# Nanobody substitutions against a Clostridium PHP domain protein

The target is a PHP domain protein from Clostridium.

Target sequence: MMNIDFHVHGLLSKKSKFDEELFLQAIENAKENGLNAFVLCEHFNAKDIYSIQSYLRENYEYEYDRYIVNDFSVFIGMEIDIKNEGHVILCGNRDNIEEIRKNLEDYITKPNFIDFEELLDMGEKCECLMIGSHPYRETHKLYLQPKELLKRLHALDLNATDIHSRGLEIVENEVKNLSQELNISYVTGSDSHYPIQLGSVRTIFNKNISTVKELINLIRENKYKVEVSKAIDLKVFSAKITKQYIKEKIIELDNKKIDI

Starting nanobody, numbered sequentially along the chain: QVQLQESGGGLVQAGDSLRLSCAASGRTDNIYTMGWFRQAPGKEREFVAASRFNGFAADSVKGRFTISRNNAKNTVYLQMNSLKPEDTAVYYCVALVYDVDDDDDDDDDEVYWGQGTQVTVSS

Computed backbone of the complex, before any changes:
Amino acid sequence: MMNIDFHVHGLLSKKSKFDEELFLQAIENAKENGLNAFVLCEHFNAKDIYSIQSYLRENYEYEYDRYIVNDFSVFIGMEIDIKNEGHVILCGNRDNIEEIRKNLEDYITKPNFIDFEELLDMGEKCECLMIGSHPYRETHKLYLQPKELLKRLHALDLNATDIHSRGLEIVENEVKNLSQELNISYVTGSDSHYPIQLGSVRTIFNKNISTVKELINLIRENKYKVEVSKAIDLKVFSAKITKQYIKEKIIELDNKKIDI
Amino acid sequence: QVQLQESGGGLVQAGDSLRLSCAASGRTDNIYTMGWFRQAPGKEREFVAASRFNGFAADSVKGRFTISRNNAKNTVYLQMNSLKPEDTAVYYCVALVYDVDDDDDDDDDEVYWGQGTQVTVSS
């Protein structure tokens, strides 16, 4: 049985440096909260995206399409900004994800993001799982993209951050209704940037999955369940407060180094 | 852009009740979660309770503290019953706010804190 979170960031923010201890804490918190897998999908334009990729390659076995990190499955992806507007998660083989990132180098700075159709073409060529992130988020309104393009996604993201901020009934209805209109599925993502948020939502498959191709097939067949934690508000709130505190602390320490 | 004003702190005896209030002012239309943290002398600031649509609280105060919220007044309340000396702390109001201008450099929501109100519980 696999309990997976499809939307996880190991970096605190786009500008943050990779922290090995924080990443391993995320793995342990995920395990303690009943997960045995997640998709690591850093913002594609995060400053240290390559540091996480290199760390994983240097330190952990890669079997089929995921890293094994202390008996925990880490699938590799990216969360990608698209023009006018929204986020898309691509999840795939590590070599394909790294190649896609290189091909996105001209599109990393707002407002020069890639067109949605071009990104879909890249994802399809590399046989990626393609997920529409938090489609109704006010700052990233993916739902406004052309319906014929949205239908090419494999799933939408029922997002824990949106559930906390906008309410479970509203967000679940929006995502369910859009997925039905598009004849695609939906999965769950915490949108975690700090370990406490892991376990807020999960997608449950009846078997362990090791390839992206099998993930795509099972998602298309709707052979899974989704679950929202009763502790979702505590997990999301605590993670956001702690993340802000840690980011401010890092800025203070960097400023002290400059003064010397 | 958001200012938080706590009130209702004070000196009470063990077993007493106290009600804290926190009123938000300024650009309050983007506040989605309000809550309370506390900091005892020599300790780190710790979570107490918060409210979005429902209230949620730390295990250490569950059953004794109740959070409530009046959205029309942008005010959150912490009802503290059966107070113990170990509840002595400065209580800080906190608010989570959508960052409407977040797409430029940083997509994070904003966090605002009050100045705090002292609660002292004597034996």

All structures and binding outcomes here are computed predictions, and none has been measured.

## Round 1: position 53

The first substitution is F to T at position 53 in the binder's CDR2, where the phenyl ring rests against target R166 and G167. The variant is predicted to lower affinity, so the starting design remains the baseline.

T53 makes no lasting contact with the target. Next door, binder R52 gains a salt bridge to target D233 but loses its hydrogen bond to the backbone of target S165. The ring may have been steadying this arrangement of the loop.

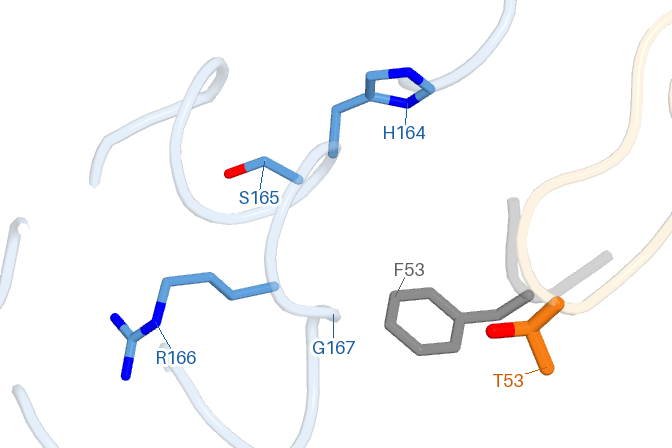
F to T at position 53 near target H164, S165, R166 and G167, with the old side chain gray, the new one orange and the target's residues blue. Here and below, any dashes link polar atoms that lie close in one sampled model; some don't hold up in repeat predictions, and the text doesn't count them.

## Round 2: position 52

Next is R to N at position 52. The arginine lies against target H164 and hydrogen-bonds to the backbone of H164 and S165. The bottom line is improved predicted binding, and this becomes the baseline.

N52 keeps the backbone bond to H164 and adds hydrogen bonds to the side chains of target H164 and D233, while binder F53 now reaches target S165. A short amide that both donates and accepts probably suits this polar spot better than a long, flexible cation.

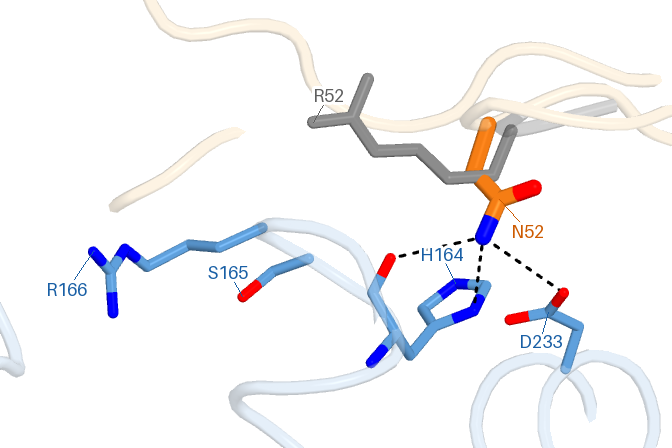
R to N at position 52, with target H164, S165, R166 and D233.

## Round 3: position 105

In the binder's acidic CDR3, the substitution is D to G at position 105. The aspartate forms a salt bridge with target K14 and a hydrogen bond with target H140. In the model, the complex appears as stable as the baseline, which stays.

G105 holds K14 through a backbone hydrogen bond instead. The carboxylate seems dispensable, as charged contacts between surface loops often are.

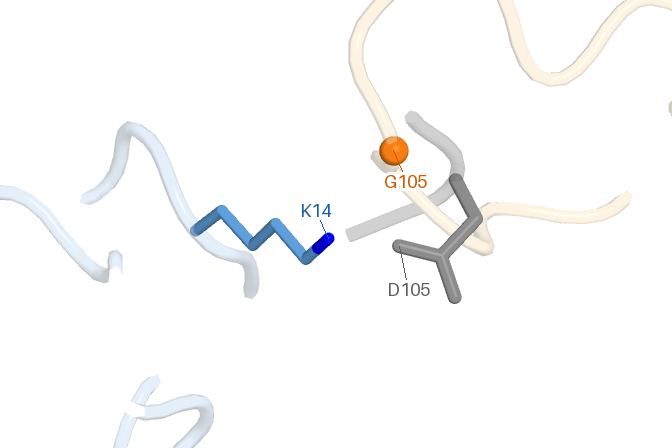
D to G at position 105 beside target K14, with the old binder laid onto the new pose.

## Round 4: position 33

Here we have T to V at position 33 in CDR1. The threonine hydrogen-bonds to target H164 and touches target F237. With valine in place, the target is predicted to be engaged less well, and T33 is kept.

V33 touches both residues but cannot make the hydrogen bond, and binder V94 loses contact with F237. New polar contacts from CDR3 to target R137 and H193 do not compensate. Since the two side chains are nearly the same shape, the hydroxyl is probably what matters.

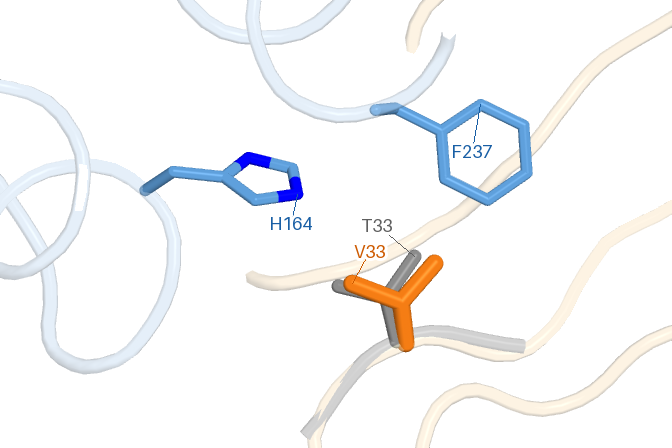
T to V at position 33, with target H164 and F237.

## Round 5: position 56

This round changes F to N at position 56 in CDR2. The ring sits against target H164 and the helical residues D233, L234 and F237. After the substitution, the computed affinity is much lower, and the baseline stands.

N56 only grazes D233. Binder N52 also loses its bond to the H164 side chain, and binder F53 leaves target S165 and R166. The phenylalanine likely both covers a hydrophobic patch and holds CDR2 in register, which a small amide cannot do.

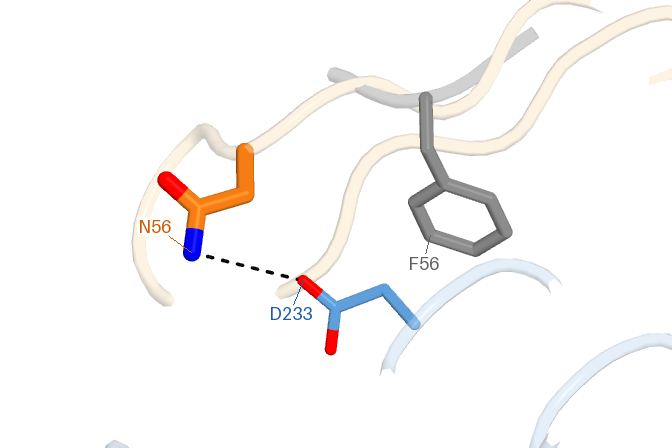
F to N at position 56 near target D233, with the old binder laid onto the new pose.

## Round 6: position 52

Now comes N to H at position 52, replacing the amide that bonds to target D233 and to the backbone and side chain of H164. The predicted outcome is a large loss of binding, so N52 stays.

H52 still bonds to D233 but merely touches H164. Binder F56 loses contact with H164, and binder F53 with target S165. A rigid imidazole may fit awkwardly here and disturb its neighbors.

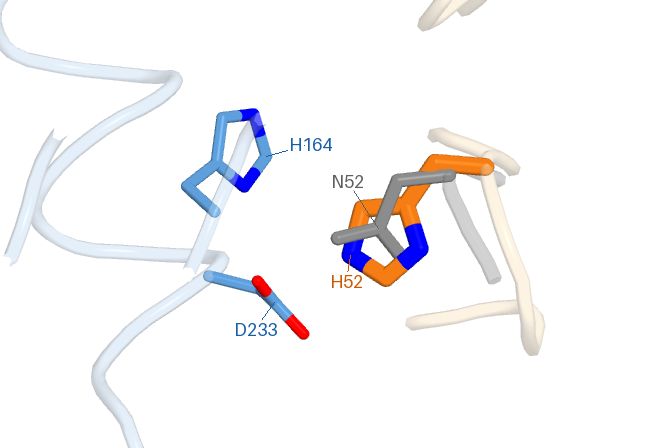
N to H at position 52, with target H164 and D233.

## Round 7: position 108

The substitution is D to N at position 108 in CDR3, a residue with no persistent target contact in the baseline. The variant is predicted to enhance affinity and becomes the new baseline.

N108 makes no lasting contact either. Elsewhere, binder Y98 now touches and hydrogen-bonds to target T139, and binder D106 bonds to target H43. The effect looks indirect: removing a charge from a run of aspartates may let the loop settle differently.

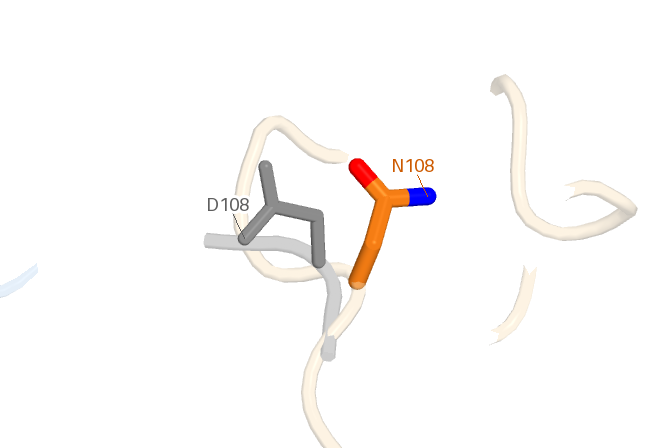
D to N at position 108, with no target residue close enough to be drawn.

## Round 8: position 53

F to T at position 53 returns, now alongside N52 and N108. The ring lies against target S165, R166 and G167. This time the bottom line is essentially unchanged predicted binding, and the baseline keeps F53.

T53 just brushes R166 and G167. The contrast with round 1 suggests that the ring matters less once N52 ties the loop to the target, though the background also differs at 108.

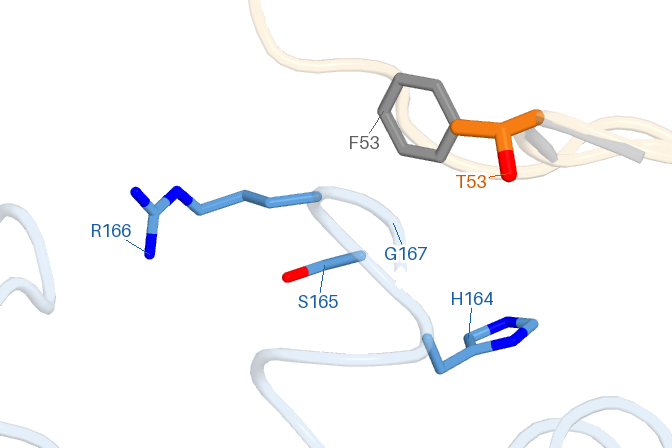
F to T at position 53, with target H164, S165, R166 and G167.

## Round 9: positions 32, 100 and 105

These substitutions come together: Y to D at position 32, V to I at position 100 and D to A at position 105. Binder Y32 in CDR1 rests on target H164 and S165, V100 touches target T139, and D105 skims the target's S13 to K15 loop and K247. The modelled complex appears far less stable than the baseline, and none is retained.

D32 hydrogen-bonds to H164 and S165, I100 leaves T139, and A105 makes only glancing contacts. The bonds from binder Y98 to T139 and from binder D106 to target H43 disappear. Trading an aromatic ring for a charge that is costly to desolvate is a plausible cause, but it is not isolated.

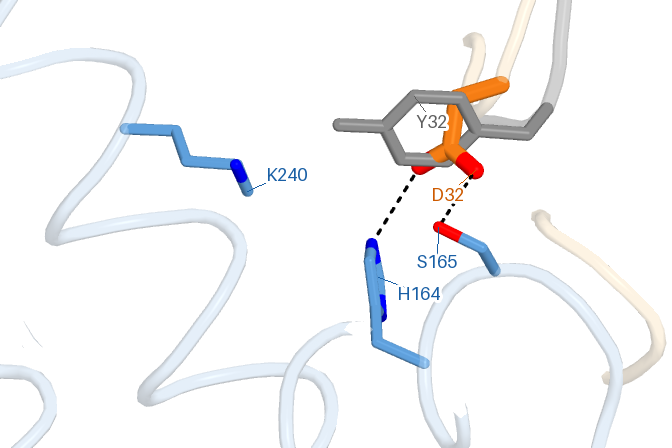
Y to D at position 32, with target H164, S165 and K240.

## Round 10: positions 52, 53 and 100

This set is N to S at position 52, F to H at position 53 and V to I at position 100. Binder N52 bonds to target H164 and D233, F53 covers target S165 to G167, and V100 touches target T139. With these in place, the target is predicted to be engaged about as well as before, and the baseline is unchanged.

S52 keeps the bond to the H164 backbone but not those to the H164 and D233 side chains. H53 lies against R166 and G167, and I100 still touches T139. A small polar residue seems adequate at 52, although the other changes could mask a cost.

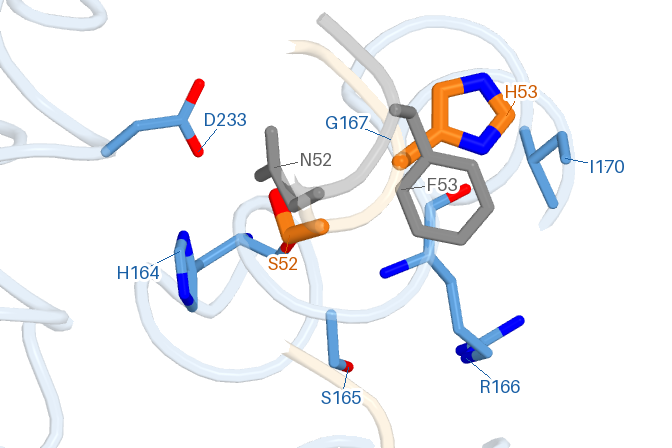
N to S at position 52 and F to H at position 53, with target H164 to G167, I170 and D233.

## Round 11: positions 53, 55 and 103

Here the changes are F to T at position 53, G to T at position 55 and D to E at position 103. Binder F53 covers target S165 to G167, G55 has no stable contact, and D103 grazes target K110. The predicted affinity is higher afterwards, and all three enter the baseline.

T53 sits against R166 and G167, while neither T55 nor E103 holds on to the target. Binder N54 gains a hydrogen bond to target D233. Since T53 alone was neutral in round 8, the gain probably needs one or both of its companions. T55 might restrict CDR2 and orient N54, but nothing isolates that.

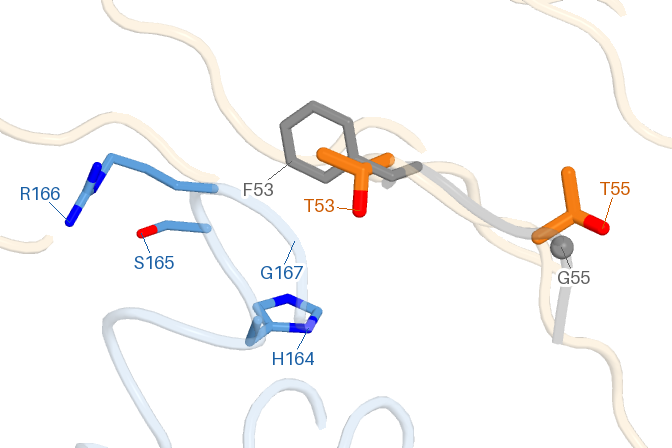
F to T at position 53 and G to T at position 55, with target H164, S165, R166 and G167.

## Round 12: position 96

Next is L to Y at position 96 in CDR3. The leucine nestles against target F237, K240 and I241 on one face of a helix. The computed outcome is a large loss of binding, and L96 stays.

The variant cannot be placed reliably on the target, so there are no new contacts to interpret. Tyrosine is probably too bulky for the space leucine fills.

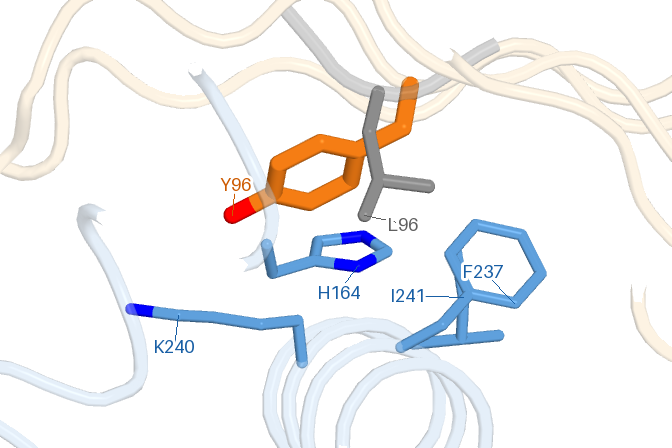
L to Y at position 96, with target H164, F237, K240 and I241.

## Round 13: positions 54, 107 and 109

This round combines N to Q at position 54, D to A at position 107 and D to Y at position 109. Binder N54 bonds to target D233, while D107 and D109 form salt bridges with target K243 and K240, respectively. The variant is predicted to lower affinity sharply and is set aside.

Q54 keeps the D233 bond. A107 makes only faint contacts, Y109 lies against target T161 and K240, and binder D106 loses its bond to the backbone of target K14. Losing the salt bridges to the helix is the likeliest explanation, though the individual contributions are unresolved.

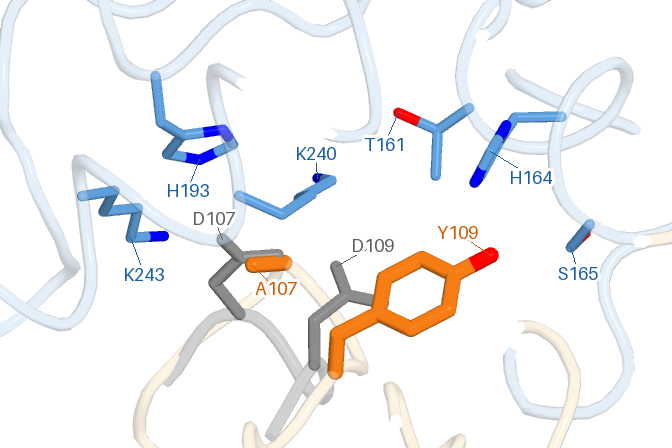
D to A at position 107 and D to Y at position 109, with target T161, H164, S165, H193, K240 and K243.

## Round 14: position 52

N to H at position 52 is tried on the present baseline, where the asparagine still bonds to target H164 and D233. The bottom line is much poorer predicted binding, and N52 remains.

H52 bonds to D233 and the H164 backbone but not to the H164 side chain. Binder T53 loses target G167, and binder N54 loses its D233 bond. As in round 6, the neighbors suffer, which points to a poor fit for the ring.

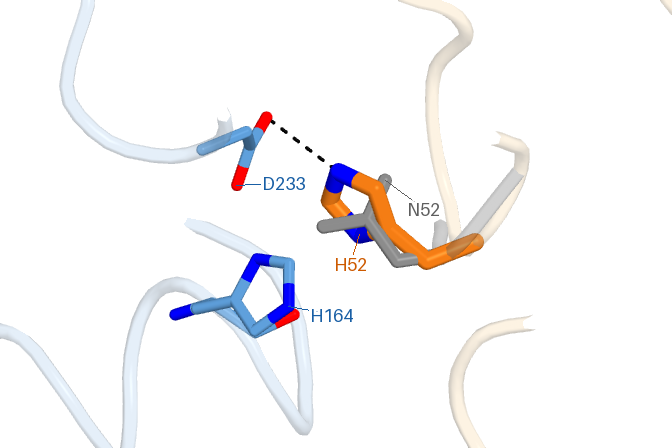
N to H at position 52, with target H164 and D233.

## Round 15: positions 32, 56 and 106

The substitutions are Y to F at position 32, F to L at position 56 and D to Y at position 106. Binder Y32 rests on target H164 and S165, and F56 on target H164, D233, L234 and F237. Binder D106 touches target S13 and bonds to the K14 backbone. The predicted complex appears far less stable than the baseline, which is kept.

F32 preserves the tyrosine's contacts, but L56 reaches only D233, and Y106 moves to target H43. The shrunken footprint at 56 echoes round 5, though the change at 106 may share the blame.

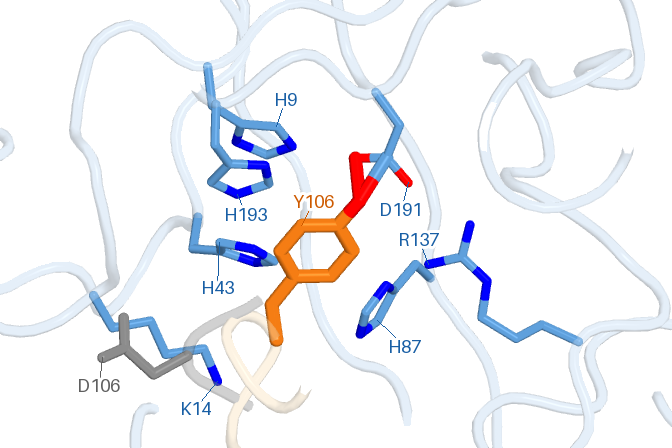
D to Y at position 106, with target H9, K14, H43, H87, R137, D191 and H193, and the old binder laid onto the new pose.

## Round 16: positions 56, 94 and 98

This set is F to D at position 56, V to Q at position 94 and Y to F at position 98. Binder F56 spans target H164, D233, L234 and F237, and V94 also touches F237. Binder Y98 lies against target R137 and T139, hydrogen-bonding to the latter. With these in place, the target is predicted to be engaged far less well, and the baseline holds.

No dependable pose emerges. Polar groups replace hydrophobic ones around F237, a carboxylate would sit near D233, and the hydroxyl at 98 is gone. Any of these could contribute.

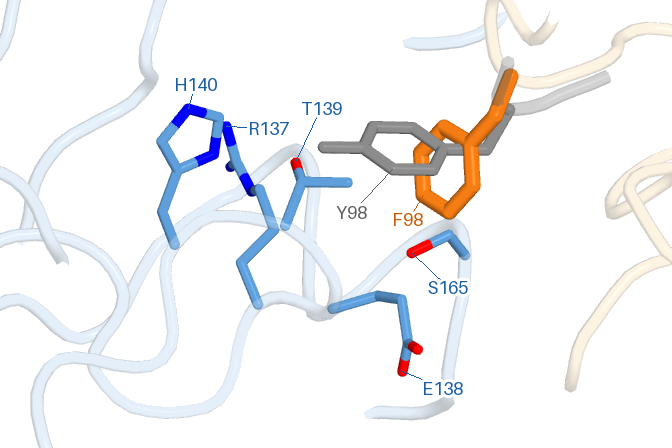
Y to F at position 98, with target R137, E138, T139, H140 and S165, and the variant laid onto the earlier design's pose.

## The final design

The best design comes from round 11 and carries N52, T53, T55, E103 and N108. It is predicted to bind far better than the starting nanobody, with a confidently modelled interface.

Final sequence: QVQLQESGGGLVQAGDSLRLSCAASGRTDNIYTMGWFRQAPGKEREFVAASNTNTFAADSVKGRFTISRNNAKNTVYLQMNSLKPEDTAVYYCVALVYDVDDEDDDDNDEVYWGQGTQVTVSS

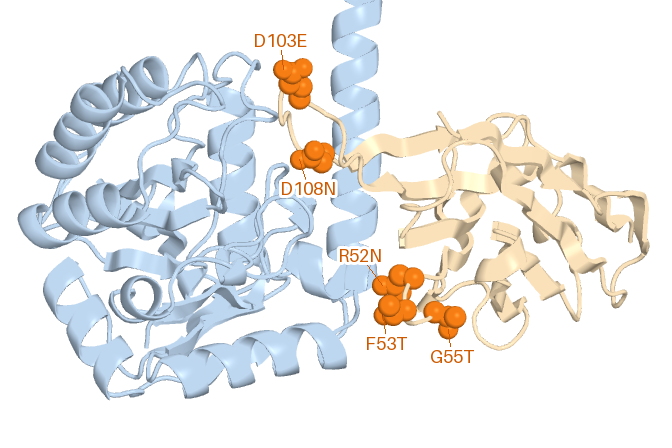
The whole final complex, with the target pale blue, the binder pale orange and the side chains that differ from the start as orange spheres.

## What this target wants from a binder

The predictions favor hydrophobic cover for the helix face bearing target L234, F237 and I241. That means phenylalanine at binder 56 and leucine rather than tyrosine at 96; every variant replacing either fares much worse. Binder V94 and framework F37, F47 and W113 complete the patch, though none was tested alone.

Around target H164 and D233, they favor compact hydrogen-bonding side chains: threonine rather than valine at binder 33, and asparagine at 52, where serine may be tolerated, arginine does less well and histidine should be avoided. An aromatic at 32 looks prudent, while 53 is permissive once N52 is present.

In CDR3, the models favor keeping binder D107 and D109 opposite target K243 and K240, and Y98 against target T139, although the evidence comes from combined substitutions. Not every acid is needed: the charge at binder 105 appears expendable, and a neutral amide is preferred at 108.